# Substitutions in an antibody Fv against HigA

Target, the bacterial killer suppression protein HigA: MDVNFKSKKLKKVCESMKELQKNFGRQCARKIARRLEVLVSADNLEHVPHTPPERCHQLTQDKDELFAVDVEKQWRIIFIPDHNPIPRKKDGGIDKEKITSIVITDICEDYHR

Starting Fv, with each chain numbered sequentially: VH: QVQLVQSGAEVKKPGSSVKVSCKASGYTFTSYRIHWVRQAPGQGLEWMGWININNGRTQYNEKFKGRVTITADKSTSTAYMELSSLRSEDTAVYYCARRNNGFQYWGQGTTVTVSS VL: DIQMTQSPSSLSASVGDRVTITCKASQNYYFPPAWYQQKPGKAPKSLISSANRLASGVPSRFSGSGSGTDFTLTISSLQPEDFATYFCQQRLFTPYTFGQGTKVEIK

The predicted pose of the binder on its target:
Amino acid sequence: MDVNFKSKKLKKVCESMKELQKNFGRQCARKIARRLEVLVSADNLEHVPHTPPERCHQLTQDKDELFAVDVEKQWRIIFIPDHNPIPRKKDGGIDKEKITSIVITDICEDYHR
Amino acid sequence: QVQLVQSGAEVKKPGSSVKVSCKASGYTFTSYRIHWVRQAPGQGLEWMGWININNGRTQYNEKFKGRVTITADKSTSTAYMELSSLRSEDTAVYYCARRNNGFQYWGQGTTVTVSS
Amino acid sequence: DIQMTQSPSSLSASVGDRVTITCKASQNYYFPPAWYQQKPGKAPKSLISSANRLASGVPSRFSGSGSGTDFTLTISSLQPEDFATYFCQQRLFTPYTFGQGTKVEIK
Repeated sequence: MDVNFKSKKLKKVCESMKELQKNFGRQCARKIARRLEVLVSADNLEHVPHTPPERCHQLTQDKDELFAVDVEKQWRIIFIPDHNPIPRKKDGGIDKEKITSIVITDICEDYHR
Repeated sequence: QVQLVQSGAEVKKPGSSVKVSCKASGYTFTSYRIHWVRQAPGQGLEWMGWININNGRTQYNEKFKGRVTITADKSTSTAYMELSSLRSEDTAVYYCARRNNGFQYWGQGTTVTVSS
Repeated sequence: DIQMTQSPSSLSASVGDRVTITCKASQNYYFPPAWYQQKPGKAPKSLISSANRLASGVPSRFSGSGSGTDFTLTISSLQPEDFATYFCQQRLFTPYTFGQGTKVEIK
């Protein structure tokens, strides 16, 4: 898929293994890189595995349009479809086979204090 | 059968602008971005930018710094690239391409010659 | 920006030869490049669009390999129709950048 970043800062962090390691540590950085490769390599969002290790899933009801892939334990890459309107099936659910562009909005730990 | 058909060759004077068209067929035009790539004579390929047809968003290679404008017309399934303030080094073949995990579909190319 | 540097810039080989073209990224580029073939007066043609995935209709004599900063396109048995210029492309970060090309001449 075409993969973009919500901010220039996030893009710069993801541009090299050095910046990934600086921001996330060595082990997490390697897993982030592997997940980015899966997202870029997938023809559409339906082709991103919903099984481990990626466990691609919608974070909320289809109205919020947020998706995640797991990095490790509590860490995730958060993204949205980069389509307007977002392609939908007859039942109102997002048509993942037609999602070919995404924007990464955050790389974050899943739970907060 | 995905096809990208471009407008014909152009000869331009320095300081002028050129607008190249790319008519898409054989797929849902709004579902894929259109990219523009150029190639100077005897040189490599240079990515210029893309447009998201669905929402009109663009991204440009900063090398062109405000000289490139990429647009689309959904009703005619046609993308456009306009390059302004032309210089002799802008003499090249200009391609439109559709990307999904690599550039799989290319237009035939449009030769733009900037006369000295 | 990530620059891609190809070597050699040109080569001559005989039909049946094994041909190897290298592509080096300017930084640790953890994502394999795409590869393209271009014949004179024609648009580029996709050879490898992801890791080891050949594009539709591309003969199995073409393969991609490599990791880190160093990547390779291999033609296992050169054919007369393989006379062309070959480009690598990094396809993760904008601006997308191409190698300068490798011209393959058949003798």

Every structure and outcome here is a computed prediction, and none comes from measurement.

## Design 1

Heavy Ser31Asn, heavy Asn100Leu and light Leu92Phe go into the starting Fv, the first template. Heavy Ser31 hydrogen-bonds through its backbone to target Thr100, heavy Asn100 bonds to the backbone of target Asp43, and light Leu92 rests against target Val40. Predicted verdict: neutral.

Heavy Asn31 keeps its bond. Heavy Leu100 loses its bond, while light Phe92 reaches target Val3 and Phe5, so gains and losses may cancel. The template stays.

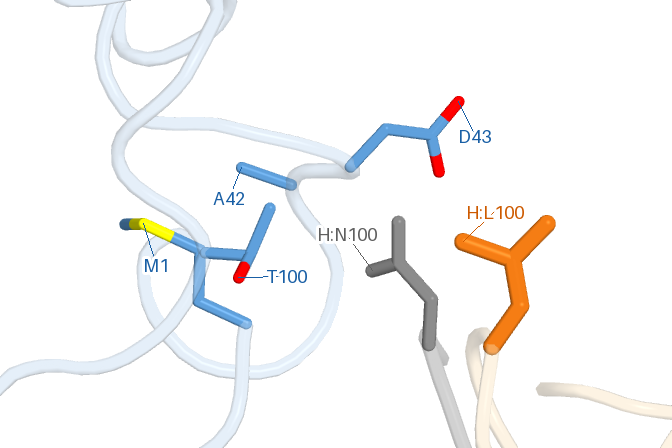
Heavy Asn100Leu, with the old side chain in gray, the new in orange, and target Met1, Ala42, Asp43 and Thr100 in blue. In every panel, a dashed line is a polar contact in that particular model; a bond that most other predictions lack is treated as absent in the text.

## Design 2

Heavy Asn54Thr, light Phe93Pro and light Tyr96Trp come together. Heavy Asn54 bonds to the backbone of target Asn84, light Phe93 lies against target Phe5, Cys14 and Glu15, and light Tyr96 grazes target Asp2. The variant is predicted to bind the target far worse.

No reliable complex emerges, so contacts cannot explain the loss.

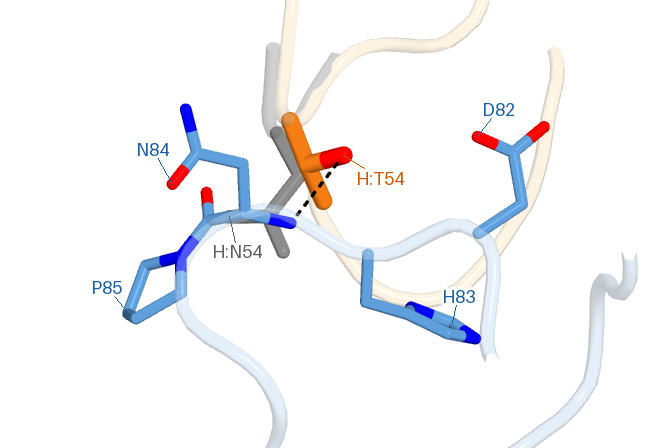
Heavy Asn54Thr beside target Asp82, His83, Asn84 and Pro85.

## Design 3

Heavy Arg33Val replaces a CDR-H1 residue that forms salt bridges with target Asp2 and Asp82 and a hydrogen bond with Ser101. Light Phe31Met replaces a CDR-L1 ring against target Glu37 and Val40. In the prediction, the binder outperforms the template by a wide margin and takes its place.

Heavy Val33 keeps only packing against target Asp2, which gains a hydrogen bond from heavy His35. Heavy Asn100 shifts from target Asp43 to the Met1 backbone, and light Met31 retains the ring's partners. Burying arginine may cost more than its salt bridges repay, or flexible methionine may fit better; neither substitution is tested alone.

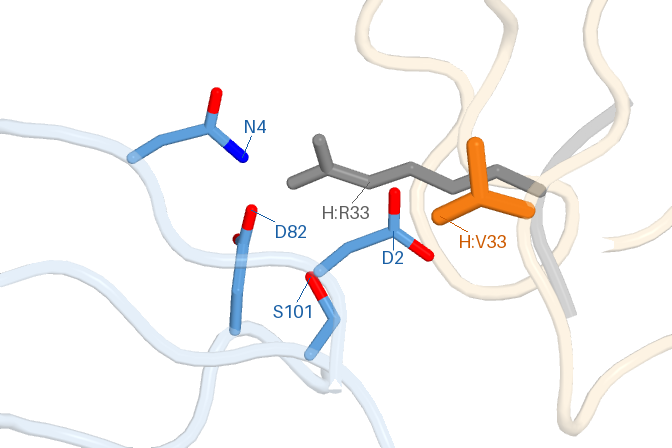
Heavy Arg33Val among target Asp2, Asn4, Asp82 and Ser101.

## Design 4

Light Asn28Glu changes a CDR-L1 residue that touches target Met17 and pairs with it backbone to backbone. Scored against the target: a loss in predicted affinity.

Glutamate keeps the packing but loses the hydrogen bond. Asparagine may better support the loop shape that aligns the backbones.

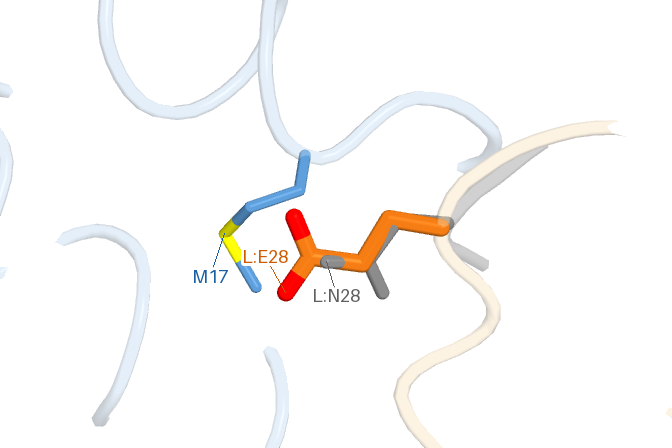
Light Asn28Glu next to target Met17.

## Design 5

Light Arg53His alters a CDR-L2 residue that only brushes target Ser41. For this variant, computed affinity holds steady, and the template is kept.

Histidine makes no lasting target contact, suggesting that this position contributes little in the present template.

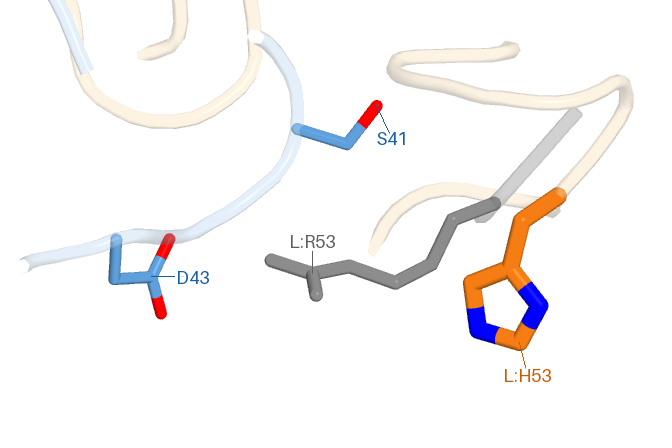
Light Arg53His with target Ser41 and Asp43.

## Design 6

Light Met31Arg and light Ala51Lys add positive charge. The methionine sits against target Glu37 and Val40, and the alanine's backbone bonds to Glu37. When both enter the template, predicted binding is greatly weakened.

The complex is too uncertain to read contacts from. A nearby target glutamate is apparently not enough to accommodate this pair of long, charged side chains.

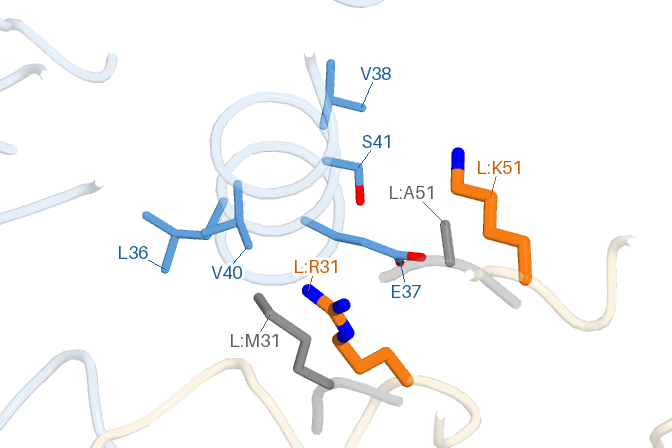
Light Met31Arg and Ala51Lys near target Leu36, Glu37, Val40 and Ser41.

## Design 7

Heavy Arg57Tyr is paired with light Tyr30Ser. Heavy Arg57 forms a salt bridge with target Asp82; light Tyr30 bonds to the backbone of target Cys14 and nestles among Ser16, Met17, Leu20 and Ala33. Predicted verdict: a large loss.

Both new residues only skim the target. Serine is probably too short to fill the tyrosine's niche, though the missing salt bridge may contribute.

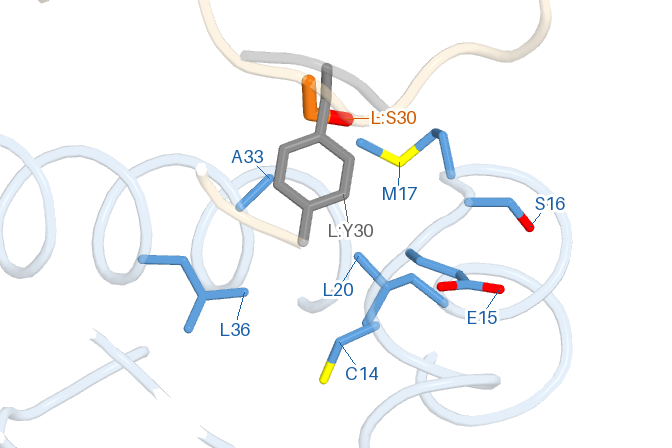
Light Tyr30Ser with target Cys14, Ser16, Met17, Leu20 and Ala33.

## Design 8

Heavy Ser31Thr adds a methyl group to the CDR-H1 residue whose backbone bonds to target Thr100. The variant is predicted to bind better and becomes the template.

Threonine preserves that bond and also leans on target Lys98. The added packing likely explains the gain, despite a lost bond between light Ala51 and target Glu37.

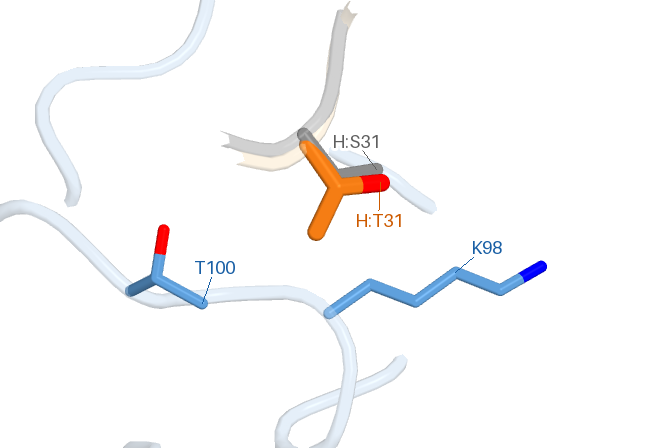
Heavy Ser31Thr beside target Lys98 and Thr100.

## Design 9

Heavy Val33Phe enlarges the side chain resting on target Asp2. As modelled, the binder underperforms the template.

The ring also reaches target Ser101, but heavy Thr31 leaves target Lys98 and light Leu92 leaves target Phe5. Bulk here may push other contacts apart.

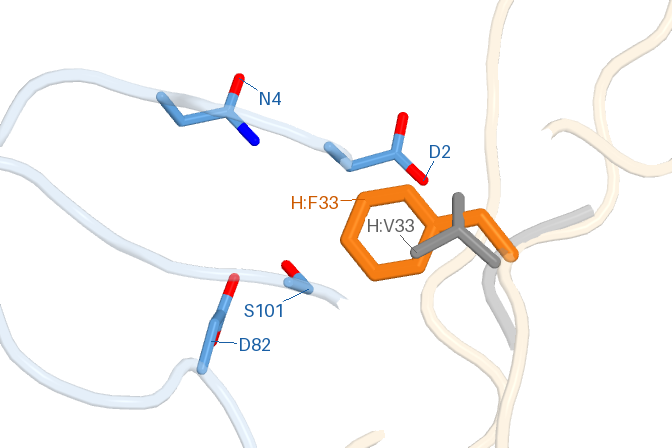
Heavy Val33Phe among target Asp2, Asn4, Asp82 and Ser101.

## Design 10

Light Phe93Trp enlarges the CDR-L3 ring lying against target Phe5, Lys11, Cys14 and Glu15. Scored against the target: a large loss in predicted affinity.

Tryptophan keeps those partners and adds a bond to the target Glu15 backbone. However, light Gln27 loses its own bond to that backbone, and heavy Asn100 and Asn101 lose theirs to target Met1 and Asp43. The larger ring may shift how the whole Fv sits.

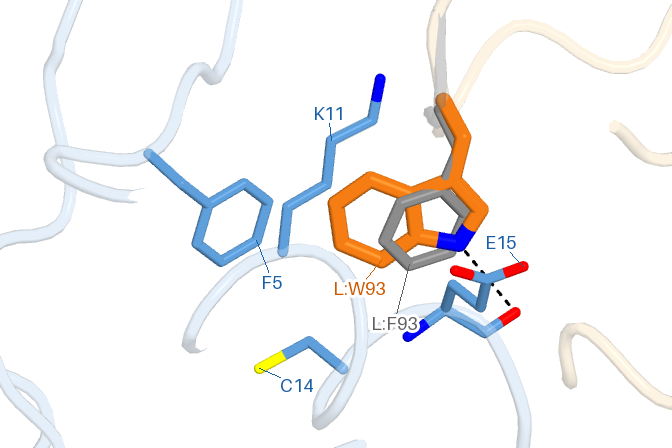
Light Phe93Trp against target Phe5, Lys11, Cys14 and Glu15.

## Design 11

The substitutions are heavy Asn54Ser, heavy Arg99Lys and light Phe93Ile. Heavy Asn54 contacts target His83 and Asn84, heavy Arg99 in CDR-H3 grazes target Met1, Asp2 and Val40, and light Phe93 covers the patch around target Phe5. For this variant, computed affinity improves, and all three are carried forward.

Heavy Ser54 keeps the bond to the target Asn84 backbone, heavy Lys99 settles against target Asp2, and light Ile93 holds target Phe5, Lys11 and Glu15. Smaller side chains may fit more easily, but the credit cannot be divided.

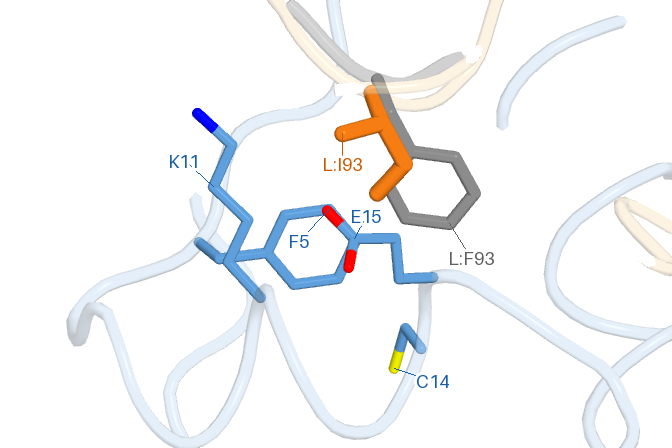
Light Phe93Ile with target Phe5, Lys11, Cys14 and Glu15.

## Design 12

Heavy Thr31Leu, heavy Val33Pro and light Tyr96Gly are combined. Heavy Thr31 contacts target Lys98 and Thr100, heavy Val33 meets target Asp2, and light Tyr96 brushes target Asp2 and Val3. With these in the template, predicted binding is sharply weakened.

Both heavy positions keep their contacts and glycine makes no stable one, but bonds from heavy His35, Asn55 and Asn100 to the target disappear. Proline may distort CDR-H1, or losing the tyrosine may leave neighbouring loops unsupported.

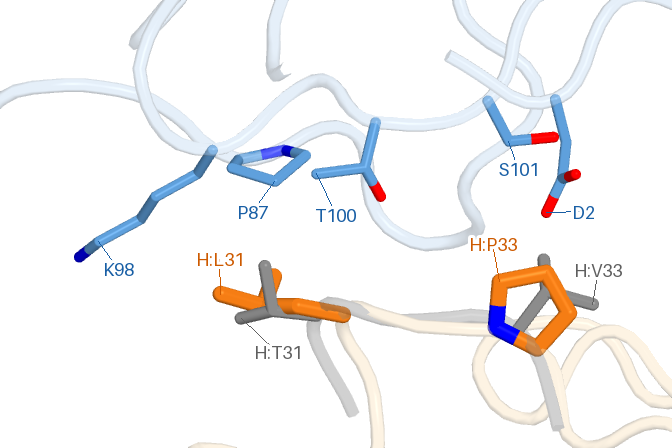
Heavy Thr31Leu and Val33Pro near target Asp2, Lys98, Thr100 and Ser101.

## Design 13

This design carries heavy Arg57Asn, heavy Asn101Gly and light Pro32Ser. Heavy Arg57 pairs with target Asp82, heavy Asn101 bonds to target Ser41 and Asp43, and light Pro32 touches target Glu37. Predicted verdict: neutral, leaving the template in place.

The salt bridge to target Asp82 goes, but heavy Lys99 forms one with target Asp2. The heavy Gly101 backbone bonds to target Asp43, and light Ser32 to target Glu37. These exchanges plausibly balance.

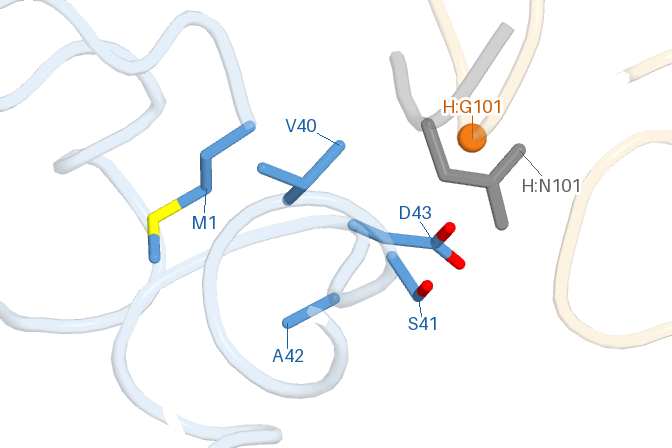
Heavy Asn101Gly beside target Ser41, Ala42 and Asp43.

## Design 14

Heavy Trp50Asn and heavy Ser54Leu, both in CDR-H2, join light Tyr96Trp. Heavy Ser54 touches target His83 and bonds to the Asn84 backbone; heavy Trp50 grazes target Asn4, as light Tyr96 does target Asp2 and Val3. The variant is expected to bind worse.

Heavy Leu54 spreads over target His83, Asn84 and Pro85 without the hydrogen bond, while the other new residues make little or no contact. Losing the serine hydroxyl is one possible cause.

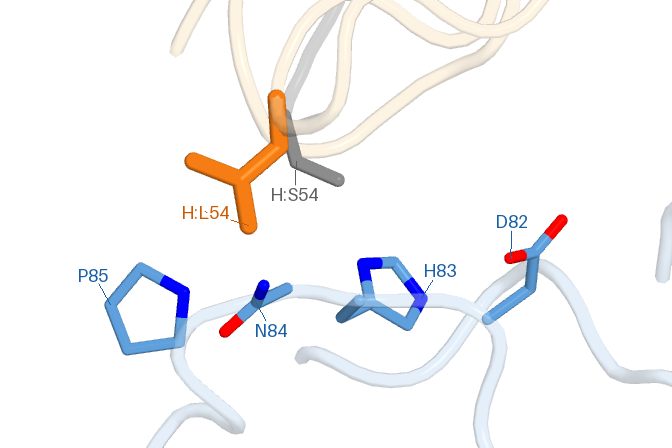
Heavy Ser54Leu beside target Asp82, His83, Asn84 and Pro85.

## Design 15

Heavy Arg57Gln, heavy Asn101Ser and light Met31Glu are introduced. The arginine pairs with target Asp82, the asparagine bonds to target Ser41 and Asp43, and the methionine lies along a target helix at Leu36, Glu37 and Val40. The binder is predicted to underperform the template.

Heavy Gln57 and Ser101 lose those polar links. Light Glu31 puts negative charge beside target Glu37, which loses its salt bridge with light Arg91. Repulsion is a likely contributor, though it is not isolated.

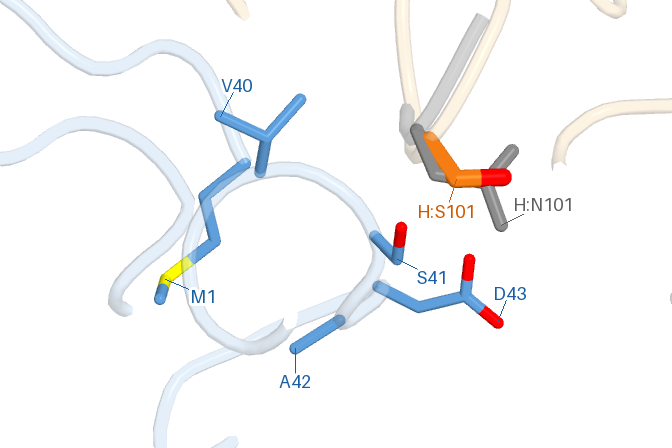
Heavy Asn101Ser beside target Ser41, Ala42 and Asp43.

## Design 16

Heavy Asn52Tyr and heavy Ser54Leu replace CDR-H2 residues that bond to the target backbone at Asp82 and Asn84, respectively. Scored against the target: a steep loss in predicted affinity.

Heavy Tyr52 engages target His83 instead, heavy Leu54 merely skims target Pro85, and heavy Asn55 loses its bonds to target Asp82. The added bulk probably keeps the two loops from meeting closely.

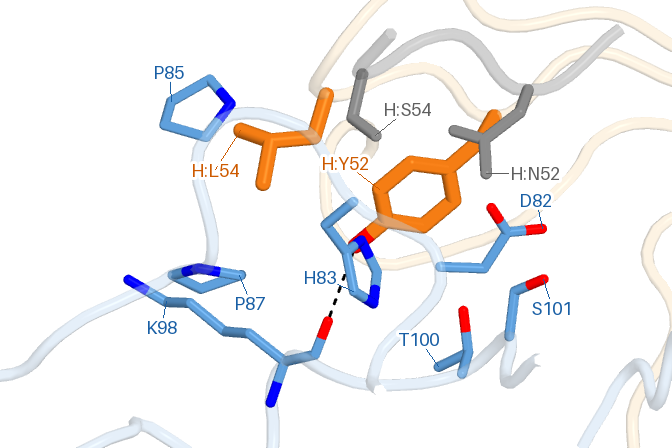
Heavy Asn52Tyr and Ser54Leu near target Asp82, His83 and Pro85.

## Design 17

Heavy Arg57Lys changes the salt-bridge partner of target Asp82, and light Ile93Gln changes the residue against target Phe5, Lys11 and Glu15. For this variant, computed affinity declines.

Lysine preserves the salt bridge, but glutamine keeps only target Glu15, and light Arg91 loses target Glu37 and Val40. Reduced hydrophobic packing in CDR-L3 seems the likelier cause, although the substitutions are not separated.

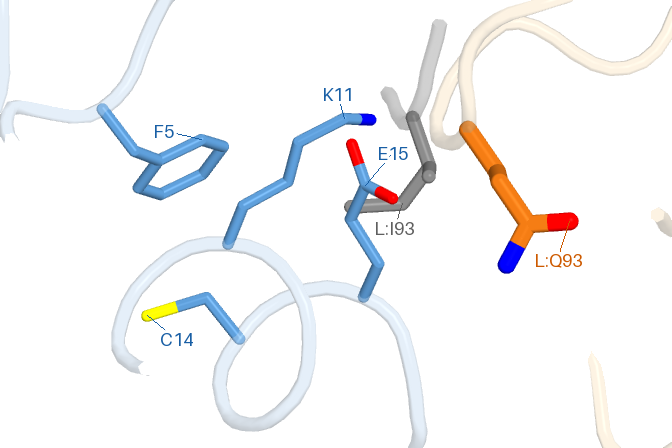
Light Ile93Gln with target Phe5, Lys11, Cys14 and Glu15.

## What the predictions favor

Design 11 is the best overall and is predicted to bind far better than the start. It carries heavy Ser31Thr, Arg33Val, Asn54Ser and Arg99Lys, with light Phe31Met and Phe93Ile.

Its sequence: VH: QVQLVQSGAEVKKPGSSVKVSCKASGYTFTTYVIHWVRQAPGQGLEWMGWINISNGRTQYNEKFKGRVTITADKSTSTAYMELSSLRSEDTAVYYCARKNNGFQYWGQGTTVTVSS VL: DIQMTQSPSSLSASVGDRVTITCKASQNYYMPPAWYQQKPGKAPKSLISSANRLASGVPSRFSGSGSGTDFTLTISSLQPEDFATYFCQQRLITPYTFGQGTKVEIK

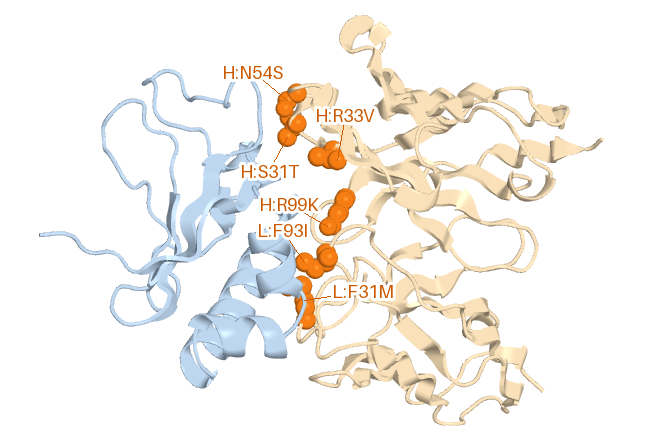
The final complex, with the target in pale blue, the binder in pale orange and side chains that differ from the start as orange spheres.

On the light chain, the predictions favor fitted nonpolar packing: tyrosine at 30 against target Met17, Leu20 and Ala33, methionine at 31 along the helix bearing target Val40, and a medium-sized hydrophobic residue at 93 beside target Phe5. Asparagine at light 28 supports backbone pairing with target Met17.

On the heavy chain, they favor threonine at 31 against target Lys98, compact valine at 33 beside target Asp2, and short polar residues at 52, 54 and 55 that hydrogen-bond to the target loop from Asp82 to Asn84. Heavy Lys99, Asn100 and Asn101 cover target Asp2, Met1, Ser41 and Asp43, although heavy Asn101 and Arg57 appear replaceable when other contacts compensate.

They disfavor phenylalanine at heavy 33, tryptophan at light 93 and glutamate at light 28, each tested alone. With less certainty, combined substitutions argue against charge at light 31, a small residue at light 30, glutamine at light 93, bulk at heavy 52 and 54, and proline at heavy 33 or light 93.